User: A methionine sits amid the greasy side chains of one helix in my target, a DUF3006 domain-containing protein from Lachnospiraceae. What does a nanobody need to bind there?

Target sequence: MNIAEGTMAVIDRIEDGIVTVELEDETIVHWKKEEMPEGIKEGYVLCYQKGQWVIDMAAYEKRKREIEEMLFDFFD

Starting nanobody: QVQLQESGGGSVQAGGSLRLSCVASGSILRIVTMDWYRQAPGKQRELVAGIFSGGIEVYGDFVKGRFTISRDNAKNTVYLQMDSLKPEDTAVYYCAAIKLLPAGRRLDYWGHGTQVTVSS

Here is the predicted structure of the unmutated complex.
């Protein structure tokens, strides 16, 4: 798979040295944990830059707020 | 792409029970919520119950403790246990799922529905 600059992914699972992510087109991709930045956790958002995945904390926090807003709207 | 398949609908006498199932398949990893909606002829679709990925359950006001939503993550299945059924509960019941993509784009998926008919 050829990963374009700026591609975003969300981490679904980290298990047995494999990181499972979902891309913006709903493609599921598996990467070796050694190819990932340190400190990754399930639910984190990644961005592909200059041949490497980097953690995008701003996107992660935005995603969290969106989920909370859905829950709030559901009760409202 | 997510596919949702409902089952468990049917006809039952008032006071009876039914259990609906919804199986999710496809690219299901980032589904945020799975919900049940219903629509009776001539009425707007209304929320029955929803369950968020974190386990929080929500219910429409008309449920009044009669229905229970639950999830089996190993089977990617959500259930709606419907007790103390009333004729007013007659409707087509739809399973829905909401997914958030990495950049925040929301995708809504719907099943084809299952008929529930409650007789007096």
């Amino acid at each position: 798979m050829n990963i374009a600059e700026g591609t975003m992914a969300v981490i679904d699972r980290i298990e047995d040295g494999i990181v499972t992510v979902e891309l913006e087109d709903e493609t599921i991709v598996h990467w070796k944990k050694e190819e990932m930045p340190e400190g990754i956790k399930e639910g984190y958002v990644l961005c592909y830059q200059k041949g490497q995945w980097v953690i995008d904390m701003a996107a992660y926090e935005k995603r969290k707020r969106e989920i909370e807003e859905m829950l709030f709207d559901f009760f409202d | 792409q997510v596919q949702l398949q409902e089952s468990g609908g049917g006809s039952v006498q008032a006071g009876g029970s039914l259990r609906l199932s919804c199986v999710a398949s496809g690219s299901i990893l980032r589904i945020v919520t799975m919900d049940w909606y219903r629509q009776a002829p001539g009425k707007q679709r209304e929320l029955v119950a929803g369950i968020f990925s974190g386990g929080i359950e929500v219910y429409g006001d008309f449920v009044k403790g009669r229905f229970t939503i639950s999830r089996d993550n190993a089977k990617n299945t959500v259930y709606l246990q419907m007790d103390s059924l009333k004729p007013e509960d007659t409707a087509v019941y739809y399973c829905a799922a909401i997914k958030l993509l990495p950049a925040g784009r929301r995708l809504d998926y719907w099943g084809h529905g299952t008929q529930v008919t409650v007789s007096s």

Reply: That is the target's Met70, which lines the helix with Ile67, Leu71, Phe74 and Phe75. The site also includes a strand carrying Met8, Ala9 and Val10, and an acidic patch of Asp12, Glu22, Glu24 and Glu26. Numbering runs sequentially along each chain, with no antibody scheme. All structures and binding outcomes here are predictions drawn from modelled interfaces, not measurements.

User: The first round is Pro102Gly, in the binder's CDR3. The proline nestles against the target's Met8, Ala9, Val10, Leu23 and Glu24. What happens?

Reply: The variant is predicted to bind far more weakly, and it has no reliable pose. Glycine probably gives up both the ring's nonpolar surface and its restraint on the loop.

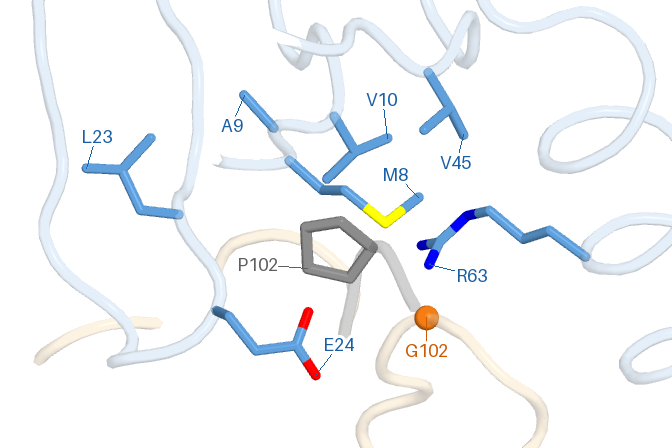
Pro102Gly, laid onto the earlier pose, near the target's Met8, Ala9, Val10, Leu23 and Glu24, with the old side chain gray, the new one orange and target residues blue. Only one of the repeated predictions is pictured each time, with dashes for its possible hydrogen bonds; only those that persist from model to model count as bonds in the text.

User: What about Pro102Asp, at the same spot?

Reply: Predicted affinity decreases sharply, again without a trustworthy pose. A carboxylate is probably unwelcome among nonpolar groups and beside the target's Glu24.

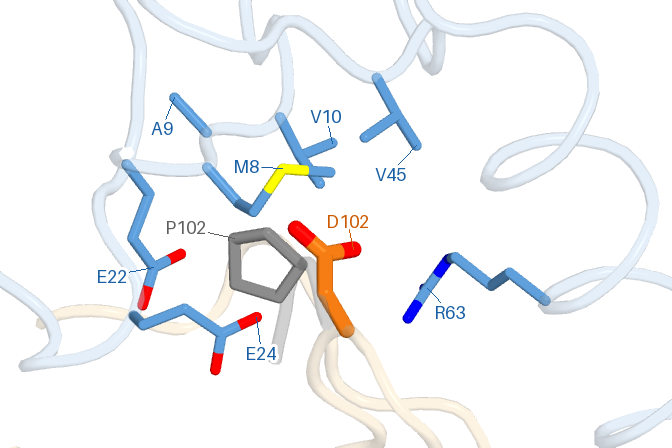
Pro102Asp with the target's Met8, Ala9, Val10, Glu22 and Glu24.

User: Gly104Phe changes a CDR3 glycine that only grazes the target's Glu66. How does it fare?

Reply: The predicted effect is strongly negative. With no dependable pose, contacts cannot explain it, though the loop may need glycine's small size or unusual backbone angles.

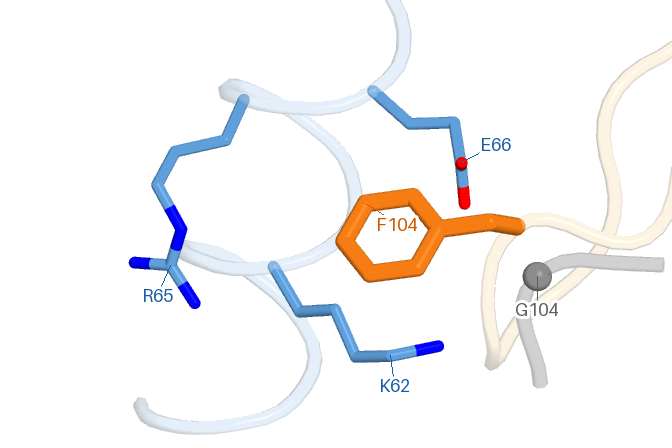
Gly104Phe, laid onto the earlier pose, with the target's Lys62, Arg65 and Glu66.

User: In CDR1, Arg30 touches the target's Val10 and Glu22, forms a salt bridge with Asp12 and lies near Arg63. What does Arg30Asn do?

Reply: It is predicted to strengthen binding, and it becomes the best design so far. Asparagine keeps the Val10 contact and hydrogen-bonds to Glu22. The salt bridge goes, as does a backbone hydrogen bond from the binder's Leu101 to the target's Arg63. Relief of the repulsion with Arg63, together with the new bond, may outweigh those losses.

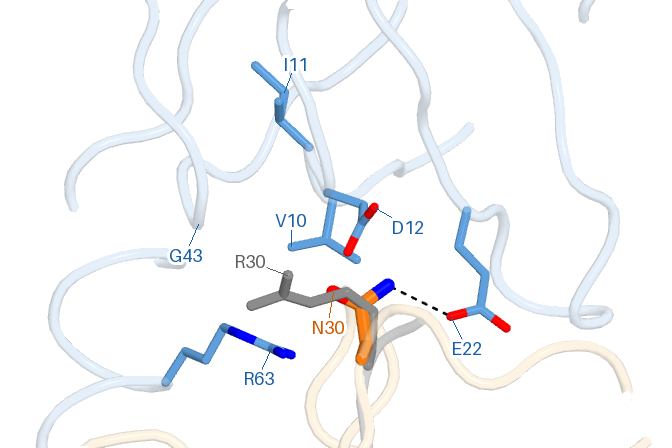
Arg30Asn with the target's Val10, Asp12, Glu22 and Arg63.

User: With Asn30 kept, the next change is Leu100Gln in CDR3. The leucine rests against the target's Arg63, Ile67 and Met70, and its backbone hydrogen-bonds to Arg63.

Reply: This one is predicted to bind more weakly. Glutamine still reaches Ile67 and Met70 but loses Arg63, and several contacts elsewhere slip. A polar amide likely suits this greasy stretch of helix poorly.

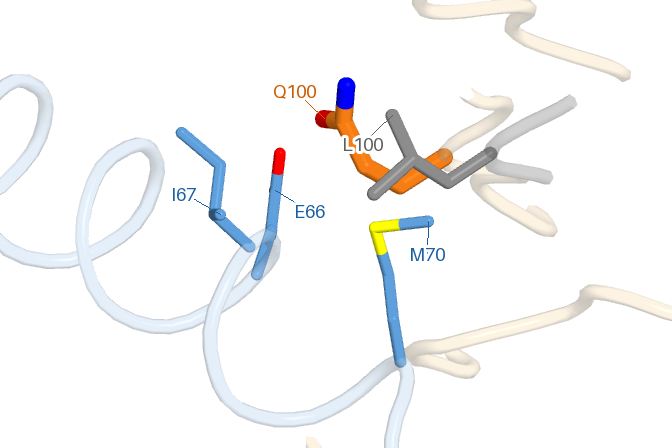
Leu100Gln, with the old binder laid onto the new pose, beside the target's Glu66, Ile67 and Met70.

User: And Leu100Phe, replacing that same leucine?

Reply: Predicted affinity increases, making this the best design so far. Phenylalanine keeps leucine's contacts and adds the target's Glu66. The binder's Thr33 now meets Met70, while the backbones of its Leu101 and Ala103 bond to the target's Arg63 and Lys62, respectively. Some CDR1 and CDR2 contacts fade, but the broad ring seems to seat CDR3 better against the helix.

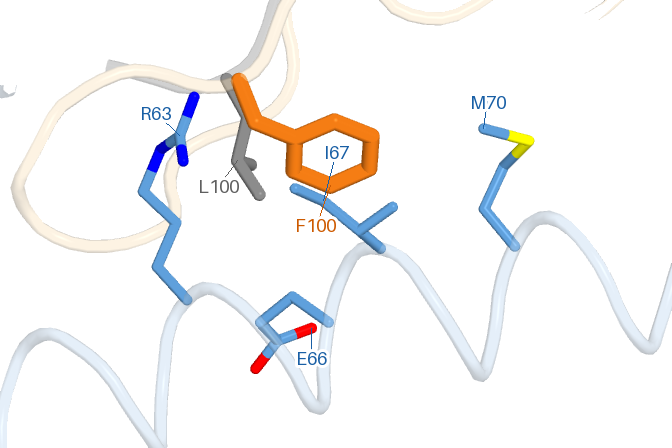
Leu100Phe with the target's Arg63, Glu66, Ile67 and Met70.

User: Carrying Asn30 and Phe100 forward, what about Pro102Trp? The proline still sits between the target's Met8 to Val10 strand and Leu23 and Glu24.

Reply: It is predicted to weaken binding greatly, and no convincing pose emerges. Tryptophan is probably too bulky. Since glycine and aspartate also fare badly, proline's compact, rigid shape looks important.

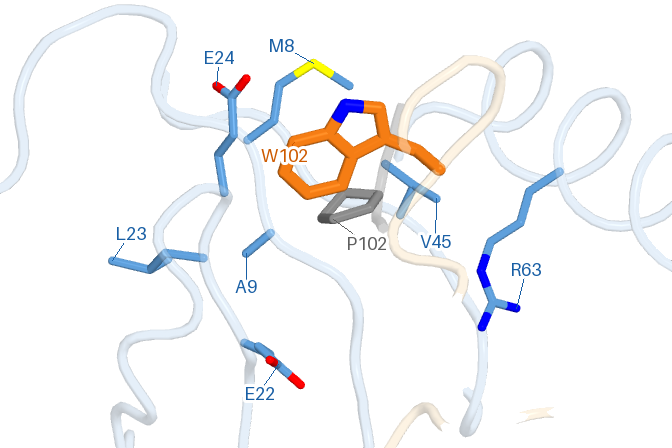
Pro102Trp with the target's Met8, Ala9, Leu23 and Glu24.

User: Further along CDR3, Leu107 leans on the target's Glu26. What comes of Leu107Asn?

Reply: The predicted effect is negative. Asparagine hardly reaches Glu26, and the binder's Leu101 shifts its contact from Glu24 to Glu26. Leucine may cover the glutamate's carbon chain in a way the amide cannot.

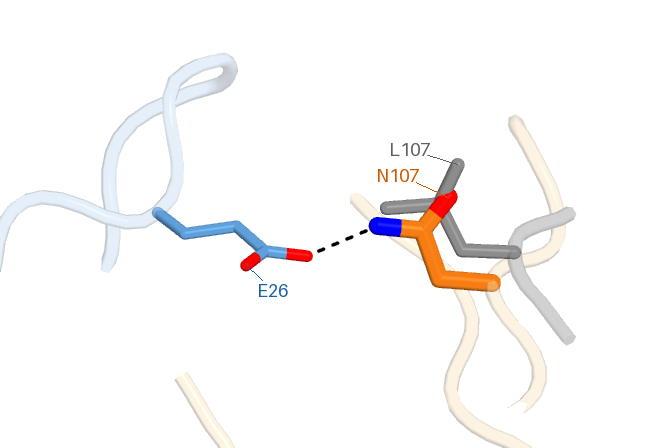
Leu107Asn with the target's Glu26.

User: Ala103 in CDR3 touches the target's Met8 and makes backbone hydrogen bonds with Glu24 and Lys62. How does Ala103Ser compare?

Reply: Predicted affinity is essentially unchanged, so alanine stays. Serine keeps those contacts and adds a side-chain hydrogen bond to Glu24. That bond may merely replace ones both partners would make with water.

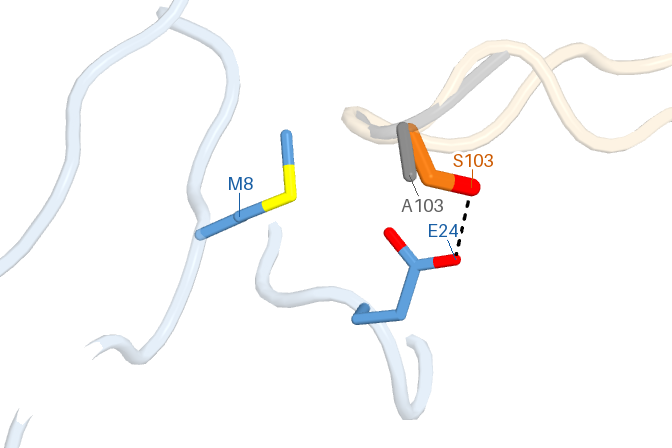
Ala103Ser with the target's Met8 and Glu24.

User: Near the base of CDR3, Ile98 lies against the target's Met70 and Phe74. What is the outlook for Ile98Tyr?

Reply: The design is predicted to bind much more weakly. Tyrosine makes no consistent contact with the target, and the binder's Leu101 loses its bond to Arg63. The long ring probably cannot fit where isoleucine does, so it leaves that nonpolar contact unfilled.

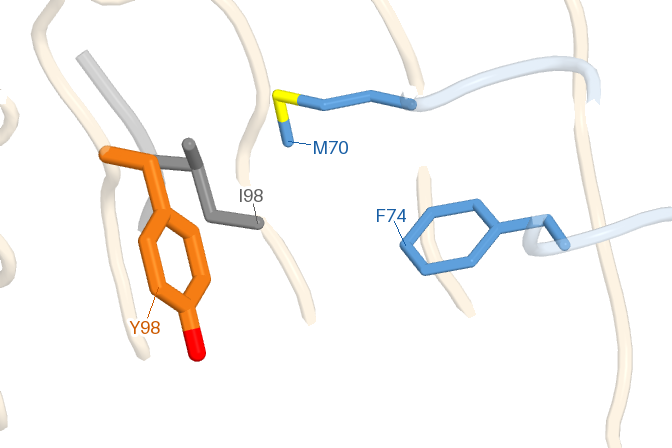
Ile98Tyr with the target's Met70 and Phe74.

User: This round is Phe100Val. The binder's ring currently spans the target's Arg63, Glu66, Ile67 and Met70.

Reply: Predicted affinity decreases. Valine holds Arg63 and Ile67 but falls short of Glu66 and Met70. The binder's Thr33 also leaves Met70, and its Leu101 loses the Arg63 bond. Taken with glutamine and leucine, this suggests the position rewards a large nonpolar surface.

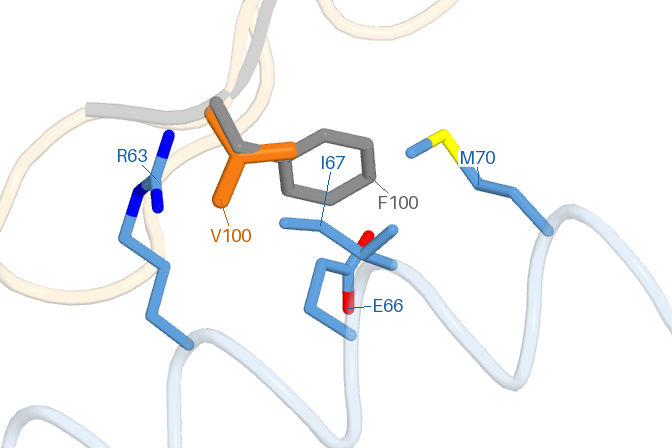
Phe100Val with the target's Arg63, Glu66, Ile67 and Met70.

User: What about Ala103Pro, at the alanine that touches the target's Met8 and bonds through its backbone to Glu24 and Lys62?

Reply: The predicted effect is negative and large. Proline keeps Met8 but loses both backbone bonds, and the binder's Pro102 comes away from the target's Leu23 and Glu24. Unlike alanine and serine, proline has no backbone NH to donate, and it likely distorts the turn too.

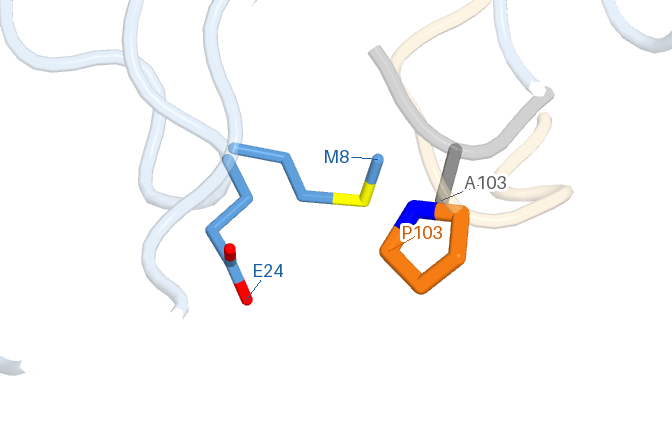
Ala103Pro with the target's Met8 and Glu24.

User: In CDR2, Val58 meets the target's Phe74 and Phe75. Does Val58Leu matter?

Reply: It is predicted to bind about as tightly, and valine is retained. Leucine touches the same rings, so either aliphatic side chain seems adequate at this end of the helix.

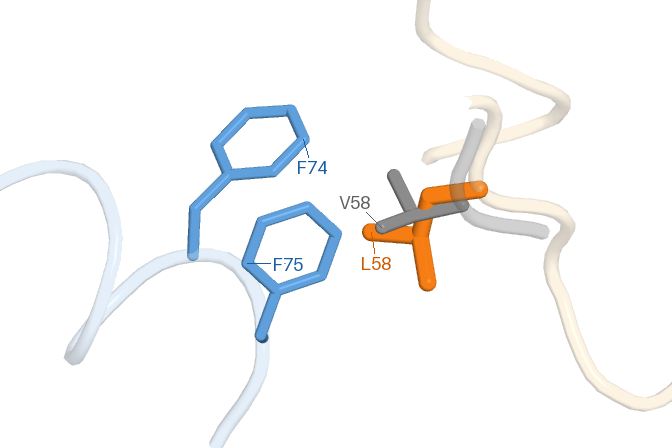
Val58Leu with the target's Phe74 and Phe75.

User: The binder's Asn30 now hydrogen-bonds to the target's Glu22. What does Asn30Phe do?

Reply: That change is predicted to weaken binding. Phenylalanine touches the target's Val10, Ile11, Asp12 and Glu22, but the hydrogen bond is gone. The ring may shield carboxylates from water without offering them a partner, so wider contact brings no benefit.

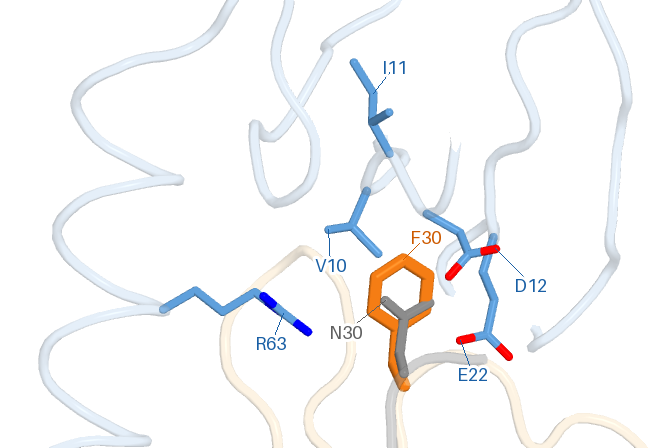
Asn30Phe with the target's Val10, Ile11, Asp12 and Glu22.

User: Leu101 in CDR3 rests on the target's Glu24, with its backbone bonded to Arg63. How does Leu101His turn out?

Reply: Predicted affinity decreases steeply. Histidine still touches Glu24 and hydrogen-bonds to its backbone, but the Arg63 bond disappears. The binder's Pro102 also loses Leu23, and its Ala103 loses the Glu24 bond. The new interaction seems to come at the cost of the loop's overall fit.

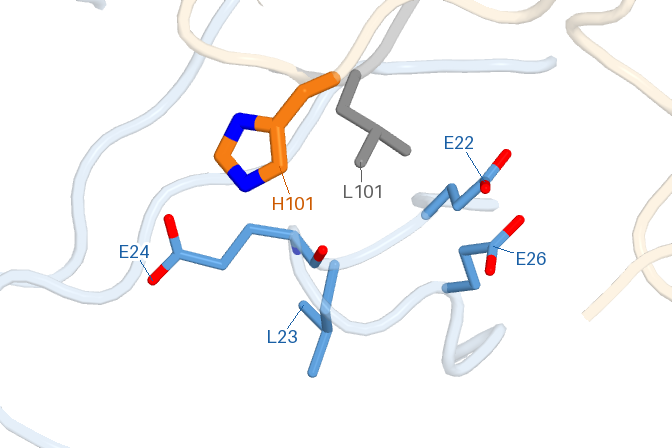
Leu101His with the target's Glu22, Leu23, Glu24 and Glu26.

User: Arg105, also in CDR3, only brushes the target's Glu24. What about Arg105Ile?

Reply: It is predicted to weaken binding substantially. Isoleucine has no lasting target contact, the binder's Ala103 loses Met8 and its Glu24 bond, and Phe100 no longer presses against the target's Arg63. Arginine may support the loop's shape or offer a favorable charge near the acidic patch, since its direct contact explains little.

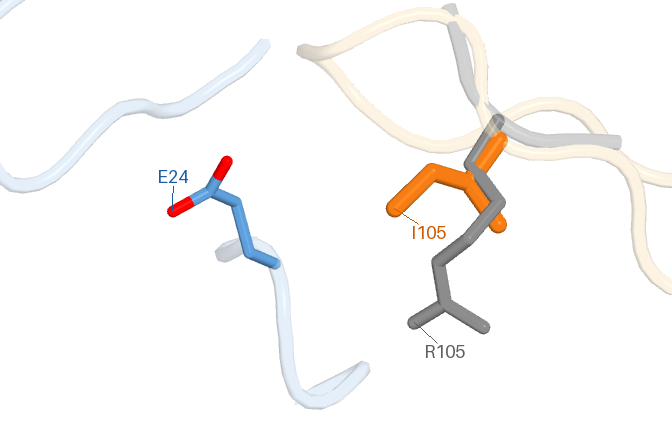
Arg105Ile with the target's Glu24.

User: And Leu101Tyr, at the binder leucine that touches the target's Glu24 and bonds to Arg63?

Reply: This variant is predicted to bind far more weakly. Tyrosine touches Glu22 and Glu24 and hydrogen-bonds to Glu22, but the Arg63 bond is lost, and the binder's Pro102 parts from the target's Ala9, Leu23 and Glu24. As with histidine, a ring here appears to unseat the neighboring proline.

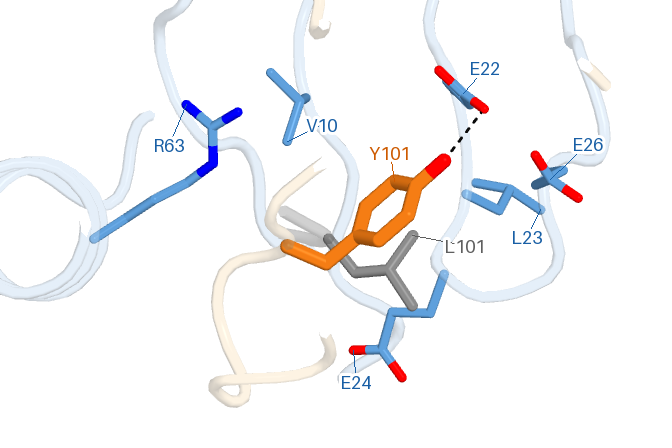
Leu101Tyr with the target's Val10, Glu22, Leu23, Glu24 and Arg63.

User: Which design comes out best overall?

Reply: Arg30Asn + Leu100Phe, which is predicted to bind far more tightly than the starting nanobody and has a confidently modelled interface.

Final sequence: QVQLQESGGGSVQAGGSLRLSCVASGSILNIVTMDWYRQAPGKQRELVAGIFSGGIEVYGDFVKGRFTISRDNAKNTVYLQMDSLKPEDTAVYYCAAIKFLPAGRRLDYWGHGTQVTVSS

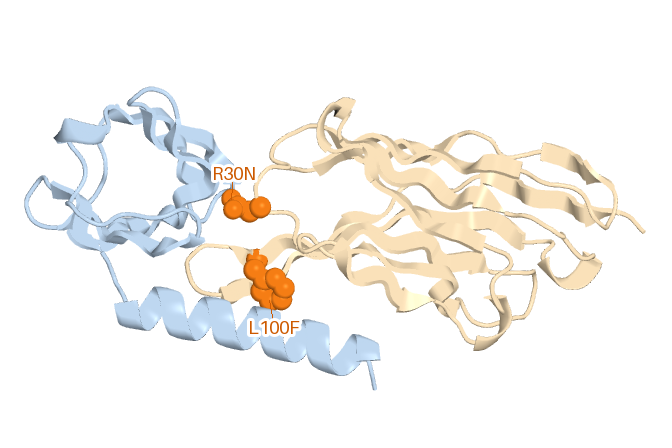
The whole final complex, with the target pale blue, the binder pale orange and the side chains changed from the start as orange spheres.

User: So what does this target want from a binder?

Reply: The predictions favor nonpolar cover for the target's helix. That means a broad ring at binder position 100 over Ile67 and Met70, isoleucine at 98 against Met70 and Phe74, and valine or leucine at 58 beside Phe74 and Phe75.

They also favor preserving the CDR3 turn: leucine at 101, proline at 102 against the target's strand, and alanine or serine at 103 with its backbone free to hydrogen-bond. The binder's Gly104 and Arg105 appear to matter despite making little contact.

At the acidic patch, the preference is for a small, neutral hydrogen-bonding residue at binder position 30 and leucine at 107. The binder's Lys99 forms salt bridges with the target's Glu22 and Glu26, though no round tests it.

The predictions argue against aromatic rings at binder positions 30, 98, 101, 102 and 104, a small or polar side chain at 100, and proline at 103. An added hydrogen bond is not expected to help if it pulls the CDR3 turn out of place.